Target, the transcriptional regulator MraZ from Bacteria: MFLGTYTPKLDDKGRLTLPAKFRDALAGGLMVTKSQDHSLAVYPRAAFEQLARRASKAPRSNPEARAFLRNLAAGTDEQHPDSQGRITLSADHRRYASLSKDCVVIGAVDYLEIWDAQAWQNYQQIHEENFSAASDEALGDIF
Starting binder, a nanobody numbered sequentially along its chain: EVQLVESGGGVVQPGGSLRLSCVASRIIYELDLMAWYRQTPGNQRDWLATILGNFMSDYADSVKGRFTVSRDNAKNTVYLQMNSLRPEDTALYYCRDVLDDYWGQGTLVTVSS

Predicted starting complex, target first:
Amino acid sequence: MFLGTYTPKLDDKGRLTLPAKFRDALAGGLMVTKSQDHSLAVYPRAAFEQLARRASKAPRSNPEARAFLRNLAAGTDEQHPDSQGRITLSADHRRYASLSKDCVVIGAVDYLEIWDAQAWQNYQQIHEENFSAASDEALGDIF
Amino acid sequence: EVQLVESGGGVVQPGGSLRLSCVASRIIYELDLMAWYRQTPGNQRDWLATILGNFMSDYADSVKGRFTVSRDNAKNTVYLQMNSLRPEDTALYYCRDVLDDYWGQGTLVTVSS
């Protein structure tokens, strides 16, 4: 489970240090891909392996899932964090998310998001009502 | 077990836009593979678009550039935004949970003057 907000910096080599509390969950490898909001998504490699196993067990009449997962794998950058917990973001991914030196890493429960810090601030301002409403629903479910 | 309910269909003029919704009876998780299909009478269902998580989608050539699939996990909803609609887009539109193989009942889109 990935929770919290962190503000790491991107170094001159395109490396980003992952939050220490998430490193065990990602030590077996991770996948970086583009997200719909011009951010990056980071998943544990094991989660993608589980998805591939589910897809391989689907009936052979489900070629859409197999083709989609093949394309996903081709467009996804697999990495293992180094001894300091750093990953190297590809130039294509850094351009897609418009990453500058200041980044934000967000725990999104089952995955991480990587944002440019200014882009994240802008996103929050535009979507503040939706974020507040989602948080209220989560607290209501607890009670 | 899982129910998918499409909505947002209707009658629209050529060049118009519609947004279809697909609401699931369970939480749609980040690694659920969701898709949209359409069907005209007497034909098989045609694949249109697929989305995995919040980050990857793919489209059939016939709708690429005009249709956009998206999702809102807070609402357990997958969307299909359809722009620049043409008479040949007239069909019954279905949502599918691809890996678990659940289908909705469909929502009708009619594109006519």
């Amino acid at each position: 489970m990935f929770l919290g907000t962190y503000t790491p910096k991107l170094d001159d080599k395109g490396r980003l240090t992952l939050p220490a509390k998430f490193r065990d969950a990602l030590a077996g490898g991770l996948m970086v891909t583009k997200s719909q909001d011009h951010s990056l998504a980071v998943y544990p490699r094991a989660a993608f392996e589980q998805l591939a196993r589910r897809a391989s067990k689907a009936p052979r009449s489900n070629p859409e899932a197999r083709a989609f997962l093949r394309n996903l794998a081709a467009g996804t950058d697999e990495q293992h964090p180094d001894s300091q917990g750093r990953i190297t973001l590809s130039a294509d991914h850094r351009r897609y998310a418009s990453l500058s030196k200041d980044c934000v890493v967000i725990g999104a429960v089952d995955y991480l998001e990587i944002w440019d810090a200014q882009a994240w601030q802008n996103y929050q301002q535009i979507h503040e009502e939706n974020f507040s409403a989602a948080s209220d629903e989560a607290l209501g479910d607890i009670f | 077990e899982v129910q998918l309910v499409e909505s947002g269909g209707g009658v629209v003029q050529p060049g118009g836009s519609l947004r279809l919704s697909c609401v699931a009876s369970r939480i749609i998780y980040e690694l659920d593979l969701m898709a949209w299909y359409r069907q005209t009478p007497g034909n098989q269902r045609d694949w249109l678009a697929t989305i995995l998580g919040n980050f990857m989608s793919d489209y059939a050539d016939s709708v690429k550039g005009r249709f956009t699939v998206s999702r809102d996990n807070a609402k357990n909803t997958v969307y299909l935004q359809m722009n620049s609609l043409r008479p040949e887009d007239t069909a019954l539109y279905y949502c599918r949970d691809v890996l678990d193989d659940y289908w909705g009942q469909g929502t009708l889109v009619t594109v006519s003057s």
Every structure and outcome here is computed, not measured: the effect of each sequence change is read from how a structure prediction model rates the interface.

In terms of predicted binding, is the M56E candidate an improvement or a regression over the best design so far, here the starting design?

Result: Neither; it is predicted to perform on par, so the starting design stays the reference. Position 56 is in the binder's CDR2. M56 lies against the target's F68, N71 and L72, while E56 gives these up for contact with Y96, including a hydrogen bond. Nearby, the binder's N54 gains a hydrogen bond to the target's S35, but L52 and F55 each lose some nonpolar contact. The likely reading is a trade: polar contacts gained roughly pay for greasy ones lost.

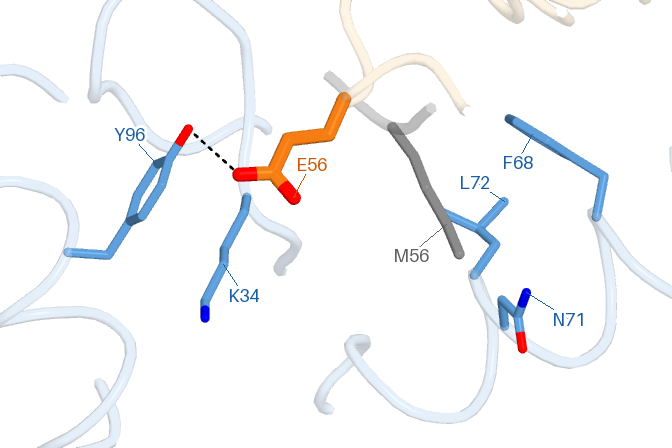
Close-up of M56E, with the old side chain in gray, the new one in orange and the target's K34, F68, N71, L72 and Y96 in blue. Only one of the repeated predictions is pictured each time, with dashes for its possible hydrogen bonds; the discussion ignores those that don't recur across predictions.

Would you be so kind as to tell me whether the candidate carrying T50Y, D58N and V98R is predicted to bind the target more tightly or more loosely than the best design so far?

Result: More loosely, by prediction, so none of the three is kept. In the starting design, T50 and D58 in CDR2 both touch the target's F68. V98 in CDR3 rests against A65 and hydrogen-bonds to N62 through its backbone. With the substitutions, the model no longer settles on a reliable placement, so no new contacts can be read. Bulk at 50 and bulk plus charge at 98 may fit poorly beside F68 and A65, but the three changes are not separated.

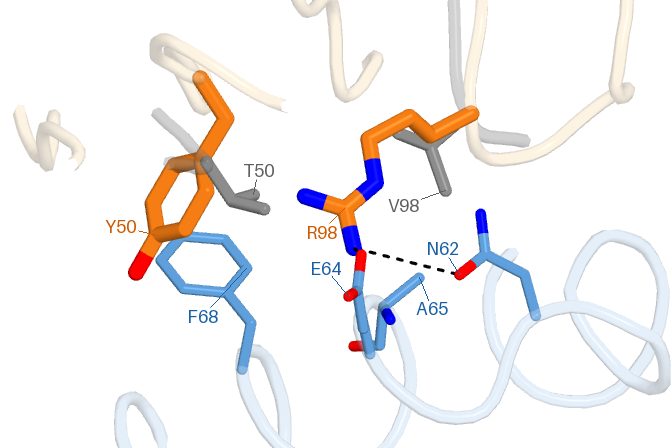
Close-up of V98R and T50Y, with the target's N62, E64, A65 and F68.

Is binding predicted to be lost with L33Y, L52I and F55W together?

Result: Yes, predicted binding declines, and the starting design remains the reference. All three positions are nonpolar contacts of the binder: L33 (CDR1) meets the target's A65 and F68, L52 (CDR2) meets L51, F68 and L72, and F55 (CDR2) meets T33, S35, A41 and Y43. The modelled complex is too uncertain to show what replaces them. Since the new residues are also largely hydrophobic, shape may matter here as well as greasiness, though which substitution does the harm is unknown.

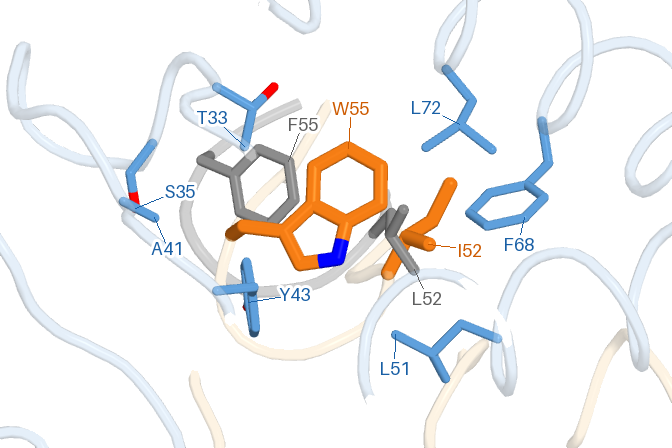
Close-up of F55W and L52I, with the target's T33, S35, A41, Y43, L51, F68 and L72.

In terms of predicted binding, is the L99P candidate an improvement or a regression over the best design so far?

Result: A regression, by prediction; L99 stays. This CDR3 leucine of the binder lies against the target's R54 and A55. With P99 the model gives no dependable arrangement of the two proteins. Proline is rigid and restricts the backbone, so it probably disturbs the loop as well as removing the leucine side chain.

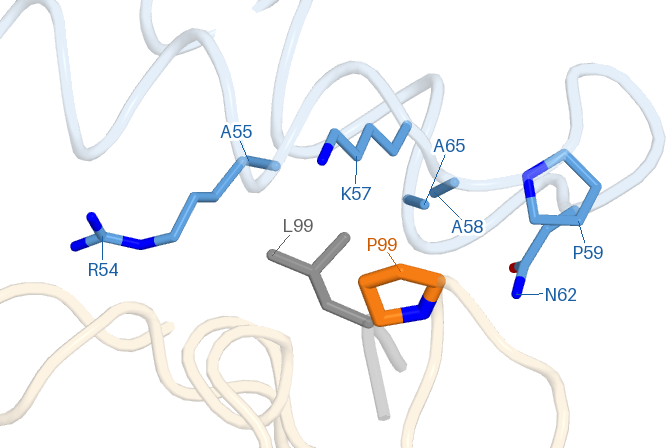
Close-up of L99P, with the target's R54, A55, K57, A58, P59, N62 and A65.

Would you be so kind as to tell me whether the L52Y candidate is predicted to bind the target more tightly or more loosely than the best design so far?

Result: More loosely, by prediction, so L52 is retained. In CDR2, L52 sits among the target's L51, F68 and L72, an entirely nonpolar group. Y52 has no trustworthy modelled position. Tyrosine is larger than leucine and carries a polar hydroxyl, and either feature could suit these neighbors poorly.

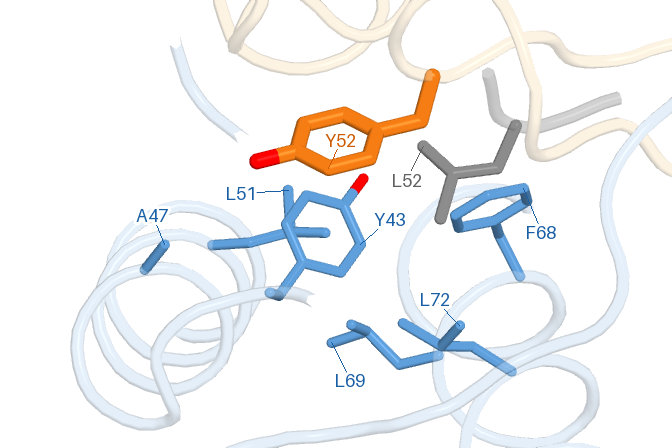
Close-up of L52Y, with the target's Y43, A47, L51, F68, L69 and L72.

Is binding predicted to be lost with F55N and D58S together?

Result: Yes, predicted binding declines, and neither substitution is carried forward. Both positions are in CDR2. F55 touches the target's T33, S35, A41 and Y43, while D58 touches F68. The model cannot place the altered binder reliably. Asparagine is smaller and more polar than phenylalanine, so lost nonpolar contact at 55 is a plausible cause, but this pair alone cannot assign the blame.

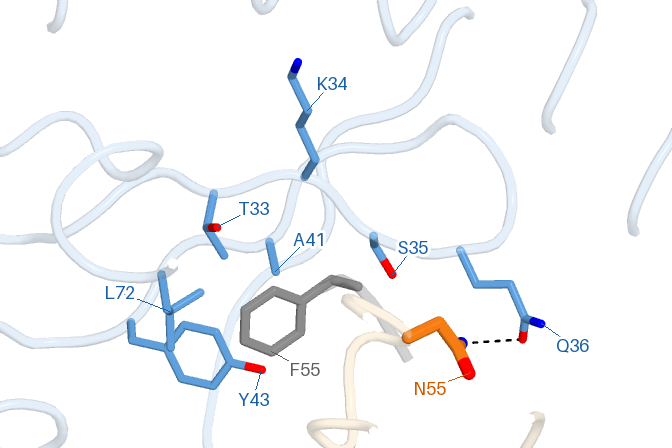
Close-up of F55N, with the target's T33, K34, S35, Q36, A41, Y43 and L72.

In terms of predicted binding, is the L52R candidate an improvement or a regression over the best design so far?

Result: A regression, by prediction, and the starting design is still the reference. The leucine being replaced is the one among the target's L51, F68 and L72. Again the model finds no reliable placement. Arginine brings a positive charge to nonpolar surroundings, which is probably unfavorable.

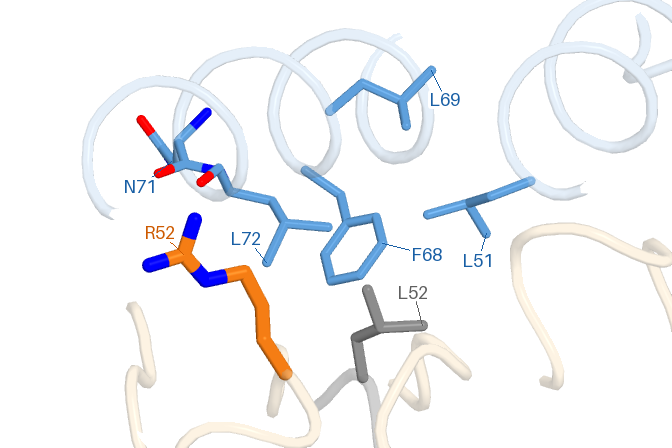
Close-up of L52R, with the target's L51, F68, L69, N71 and L72.

Would you be so kind as to tell me whether the L31W candidate is predicted to bind the target more tightly or more loosely than the best design so far?

Result: More tightly, by prediction, so L31W becomes part of the best design so far. In CDR1, L31 already rests against the target's Y43 and A47. W31 keeps both, adds L51 and makes a hydrogen bond to R54 through its backbone. Elsewhere, N54 gains a backbone hydrogen bond to Q36, while L52 loses L72 and F55 loses T33. Tryptophan's larger aromatic surface likely covers more of this mostly nonpolar patch.

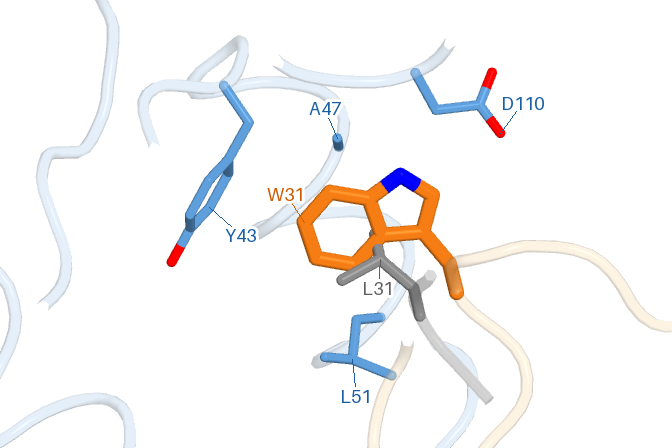
Close-up of L31W, with the target's Y43, A47, L51 and D110.

Is binding predicted to be lost with N54P, made on the design carrying W31?

Result: Yes, predicted binding declines, so N54 stays. In CDR2, N54 makes a backbone hydrogen bond to the target's Q36. P54 keeps a backbone link to Q36, adds one to S35 and touches Y111. Against that, the binder's E30 loses D110, and F55 loses S35 and its own backbone bond to Q36. These gains and losses do not clearly explain the decline.

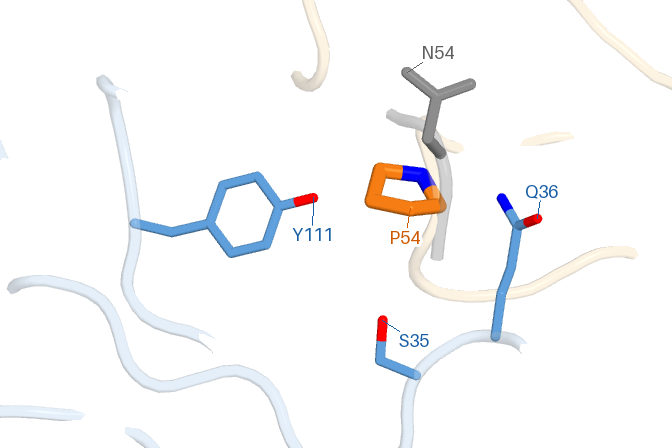
Close-up of N54P, with the target's S35, Q36 and Y111.

In terms of predicted binding, is the candidate combining E30V, N54P and S57P an improvement or a regression over the best design so far?

Result: An improvement, by prediction, and all three substitutions are carried forward. In CDR1, E30 places a negative charge near the target's negatively charged D110; V30 still touches D110 and Y111 without that charge. In CDR2, P54 makes the same contacts as when tried alone, and P57 rests on Q36, where S57 has only marginal contact. Relief of like-charge repulsion at 30 is a likely contributor. N54P by itself is predicted to be worse on this same background, so the gain depends on its partners, but their shares are not isolated.

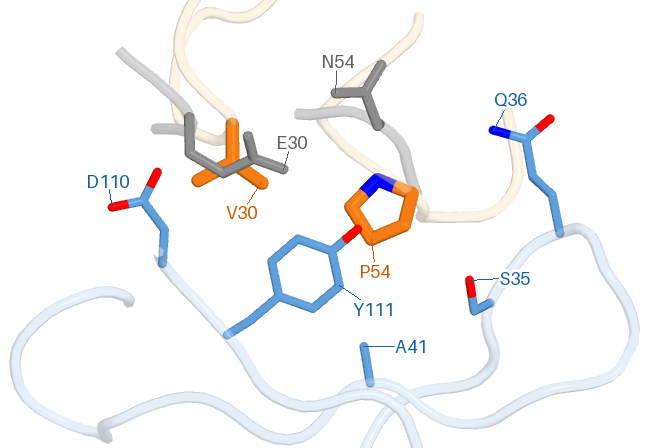
Close-up of N54P and E30V, with the target's S35, Q36, A41, D110 and Y111.

Would you be so kind as to tell me whether the V98S candidate is predicted to bind the target more tightly or more loosely than the best design so far?

Result: More tightly, by prediction, and S98 joins the best design so far. By this stage, CDR3's V98 has only slight contact with the target's N62 and A65. S98 hydrogen-bonds to N62 through its backbone. Around it, W31 gains Y111, L33 exchanges F68 for L69, and D101 gains P59, while Y37 loses E64 and D58 loses a hydrogen bond to N71. Valine's greasy side chain was contributing little, so a small polar residue plausibly costs nothing here; the source of the gain is less clear.

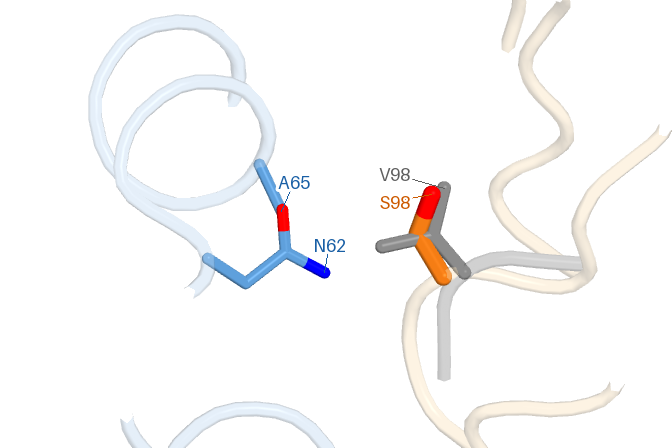
Close-up of V98S, with the target's N62 and A65.

Is binding predicted to be lost with L33I, F55T and R96T together?

Result: Yes, and by a large margin in the prediction; none of the three is kept. In CDR1, I33 keeps the target's L69 but exchanges A65 for L51. In CDR2, F55 touches T33, Y43 and L72 and has a backbone hydrogen bond to Q36, whereas T55 keeps only L72. In CDR3, R96 touches N62 and T96 touches nothing consistently. Losing the large aromatic at 55 probably matters, but the drop belongs to the whole set.

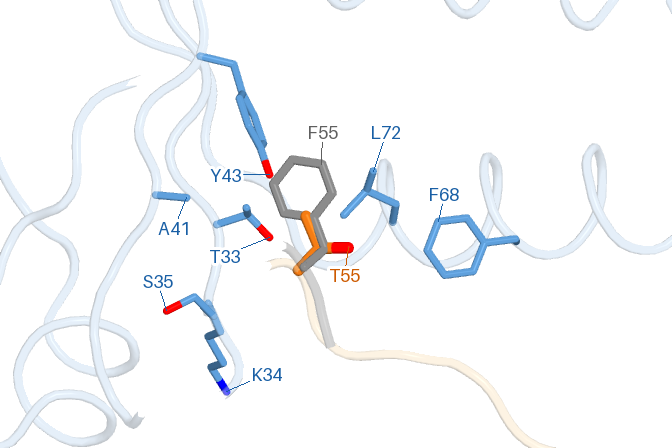
Close-up of F55T, with the target's T33, K34, S35, A41, Y43, F68 and L72.

In terms of predicted binding, is the F55A candidate an improvement or a regression over the best design so far?

Result: A regression, by prediction, so F55 stays. A55 has only marginal contact with the target's K34, Q36, F68 and L72, in place of the phenylalanine's contacts with T33, Y43 and L72 and its backbone bond to Q36. W31 also loses Y111. This substitution stands alone, so the decline can be traced to position 55: alanine is probably too small to fill the phenylalanine's place.

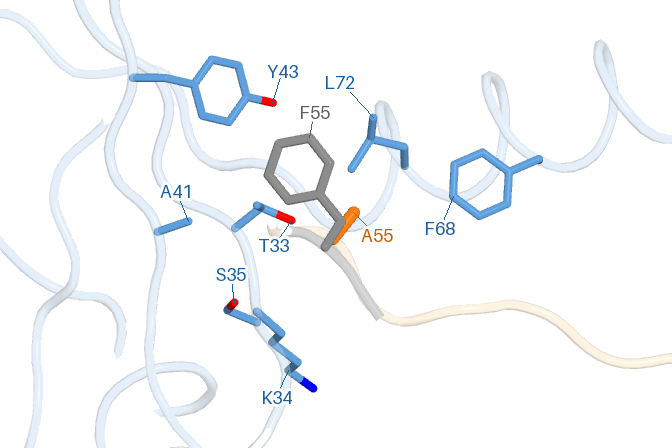
Close-up of F55A, with the target's T33, K34, S35, A41, Y43, F68 and L72.

Would you be so kind as to tell me whether the candidate carrying I28T and D97E is predicted to bind the target more tightly or more loosely than the best design so far?

Result: More tightly, by prediction, and both substitutions are carried forward. In CDR3, D97 has no lasting contact with the target, while E97 forms a salt bridge with R54. Glutamate has the same charge as aspartate on a longer side chain, which may let it reach. Position 28, in CDR1, has no lasting contact before or after. L33 regains F68, though S98 loses its backbone bond to N62. The salt bridge is the likelier source of the gain, but the pair is not separated.

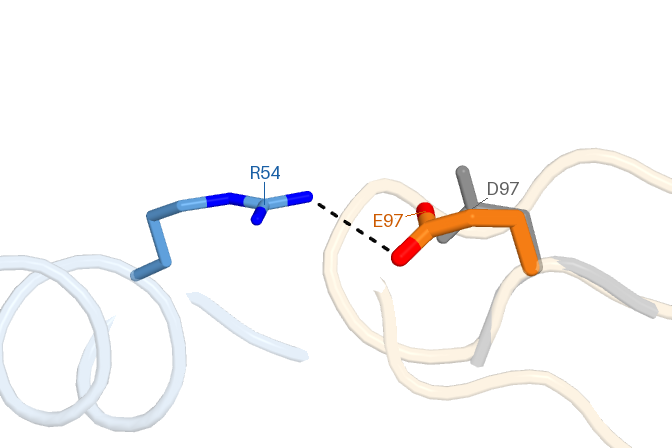
Close-up of D97E, with the target's R54.

Is binding predicted to be lost with D58S?

Result: No, it is predicted to be preserved; the two rank about equally, and D58 stays in the best design so far. In CDR2, both D58 and S58 rest against the target's F68. Since that contact survives, the side chain's charge appears to matter little here.

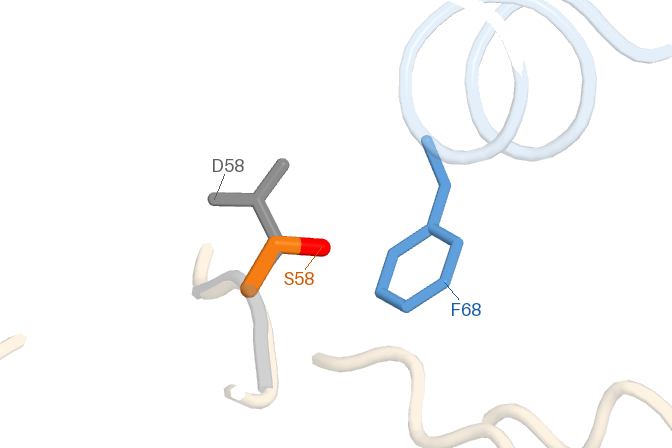
Close-up of D58S, with the target's F68.

The overall best therefore carries I28T, E30V, L31W, N54P, S57P, D97E and V98S, and is predicted to be far better than the starting design: EVQLVESGGGVVQPGGSLRLSCVASRITYVWDLMAWYRQTPGNQRDWLATILGPFMPDYADSVKGRFTVSRDNAKNTVYLQMNSLRPEDTALYYCRESLDDYWGQGTLVTVSS

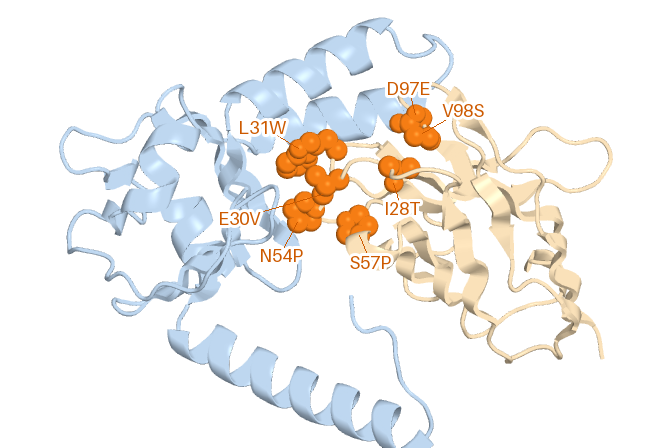
The whole final complex, with the target in pale blue, the binder in pale orange and the side chains that differ from the start as orange spheres.

What does this target want from a binder? The predictions favor a nonpolar core flanked by acids. At 52, leucine sits against the target's L51 and F68; tyrosine and arginine each fare worse alone, and isoleucine fails only in a combination. At 55, a large aromatic is favored: alanine fails alone, and asparagine, threonine and tryptophan fail in company, so phenylalanine is the safest choice. Leucine at 33 also belongs to this core, though its replacements were never tested alone.

At 31, tryptophan is favored over leucine against Y43 and A47. Around the target's R54, acids suit the positive charge: D32, E97 and D100 all form salt bridges with it in the final model. Near D110, an uncharged residue at 30 looks preferable to an acid, though that change came with others.

Some positions are more forgiving. Position 58 accepts serine, 56 tolerated glutamate in the starting design, and 98 favors serine, while arginine there appeared only in a failed set. Proline needs care: it is predicted to hurt at 99 and, alone, at 54, yet at 54 it belongs to a winning set with V30 and P57. Above all, the predictions advise against putting charge at 52 or shrinking the side chain at 55.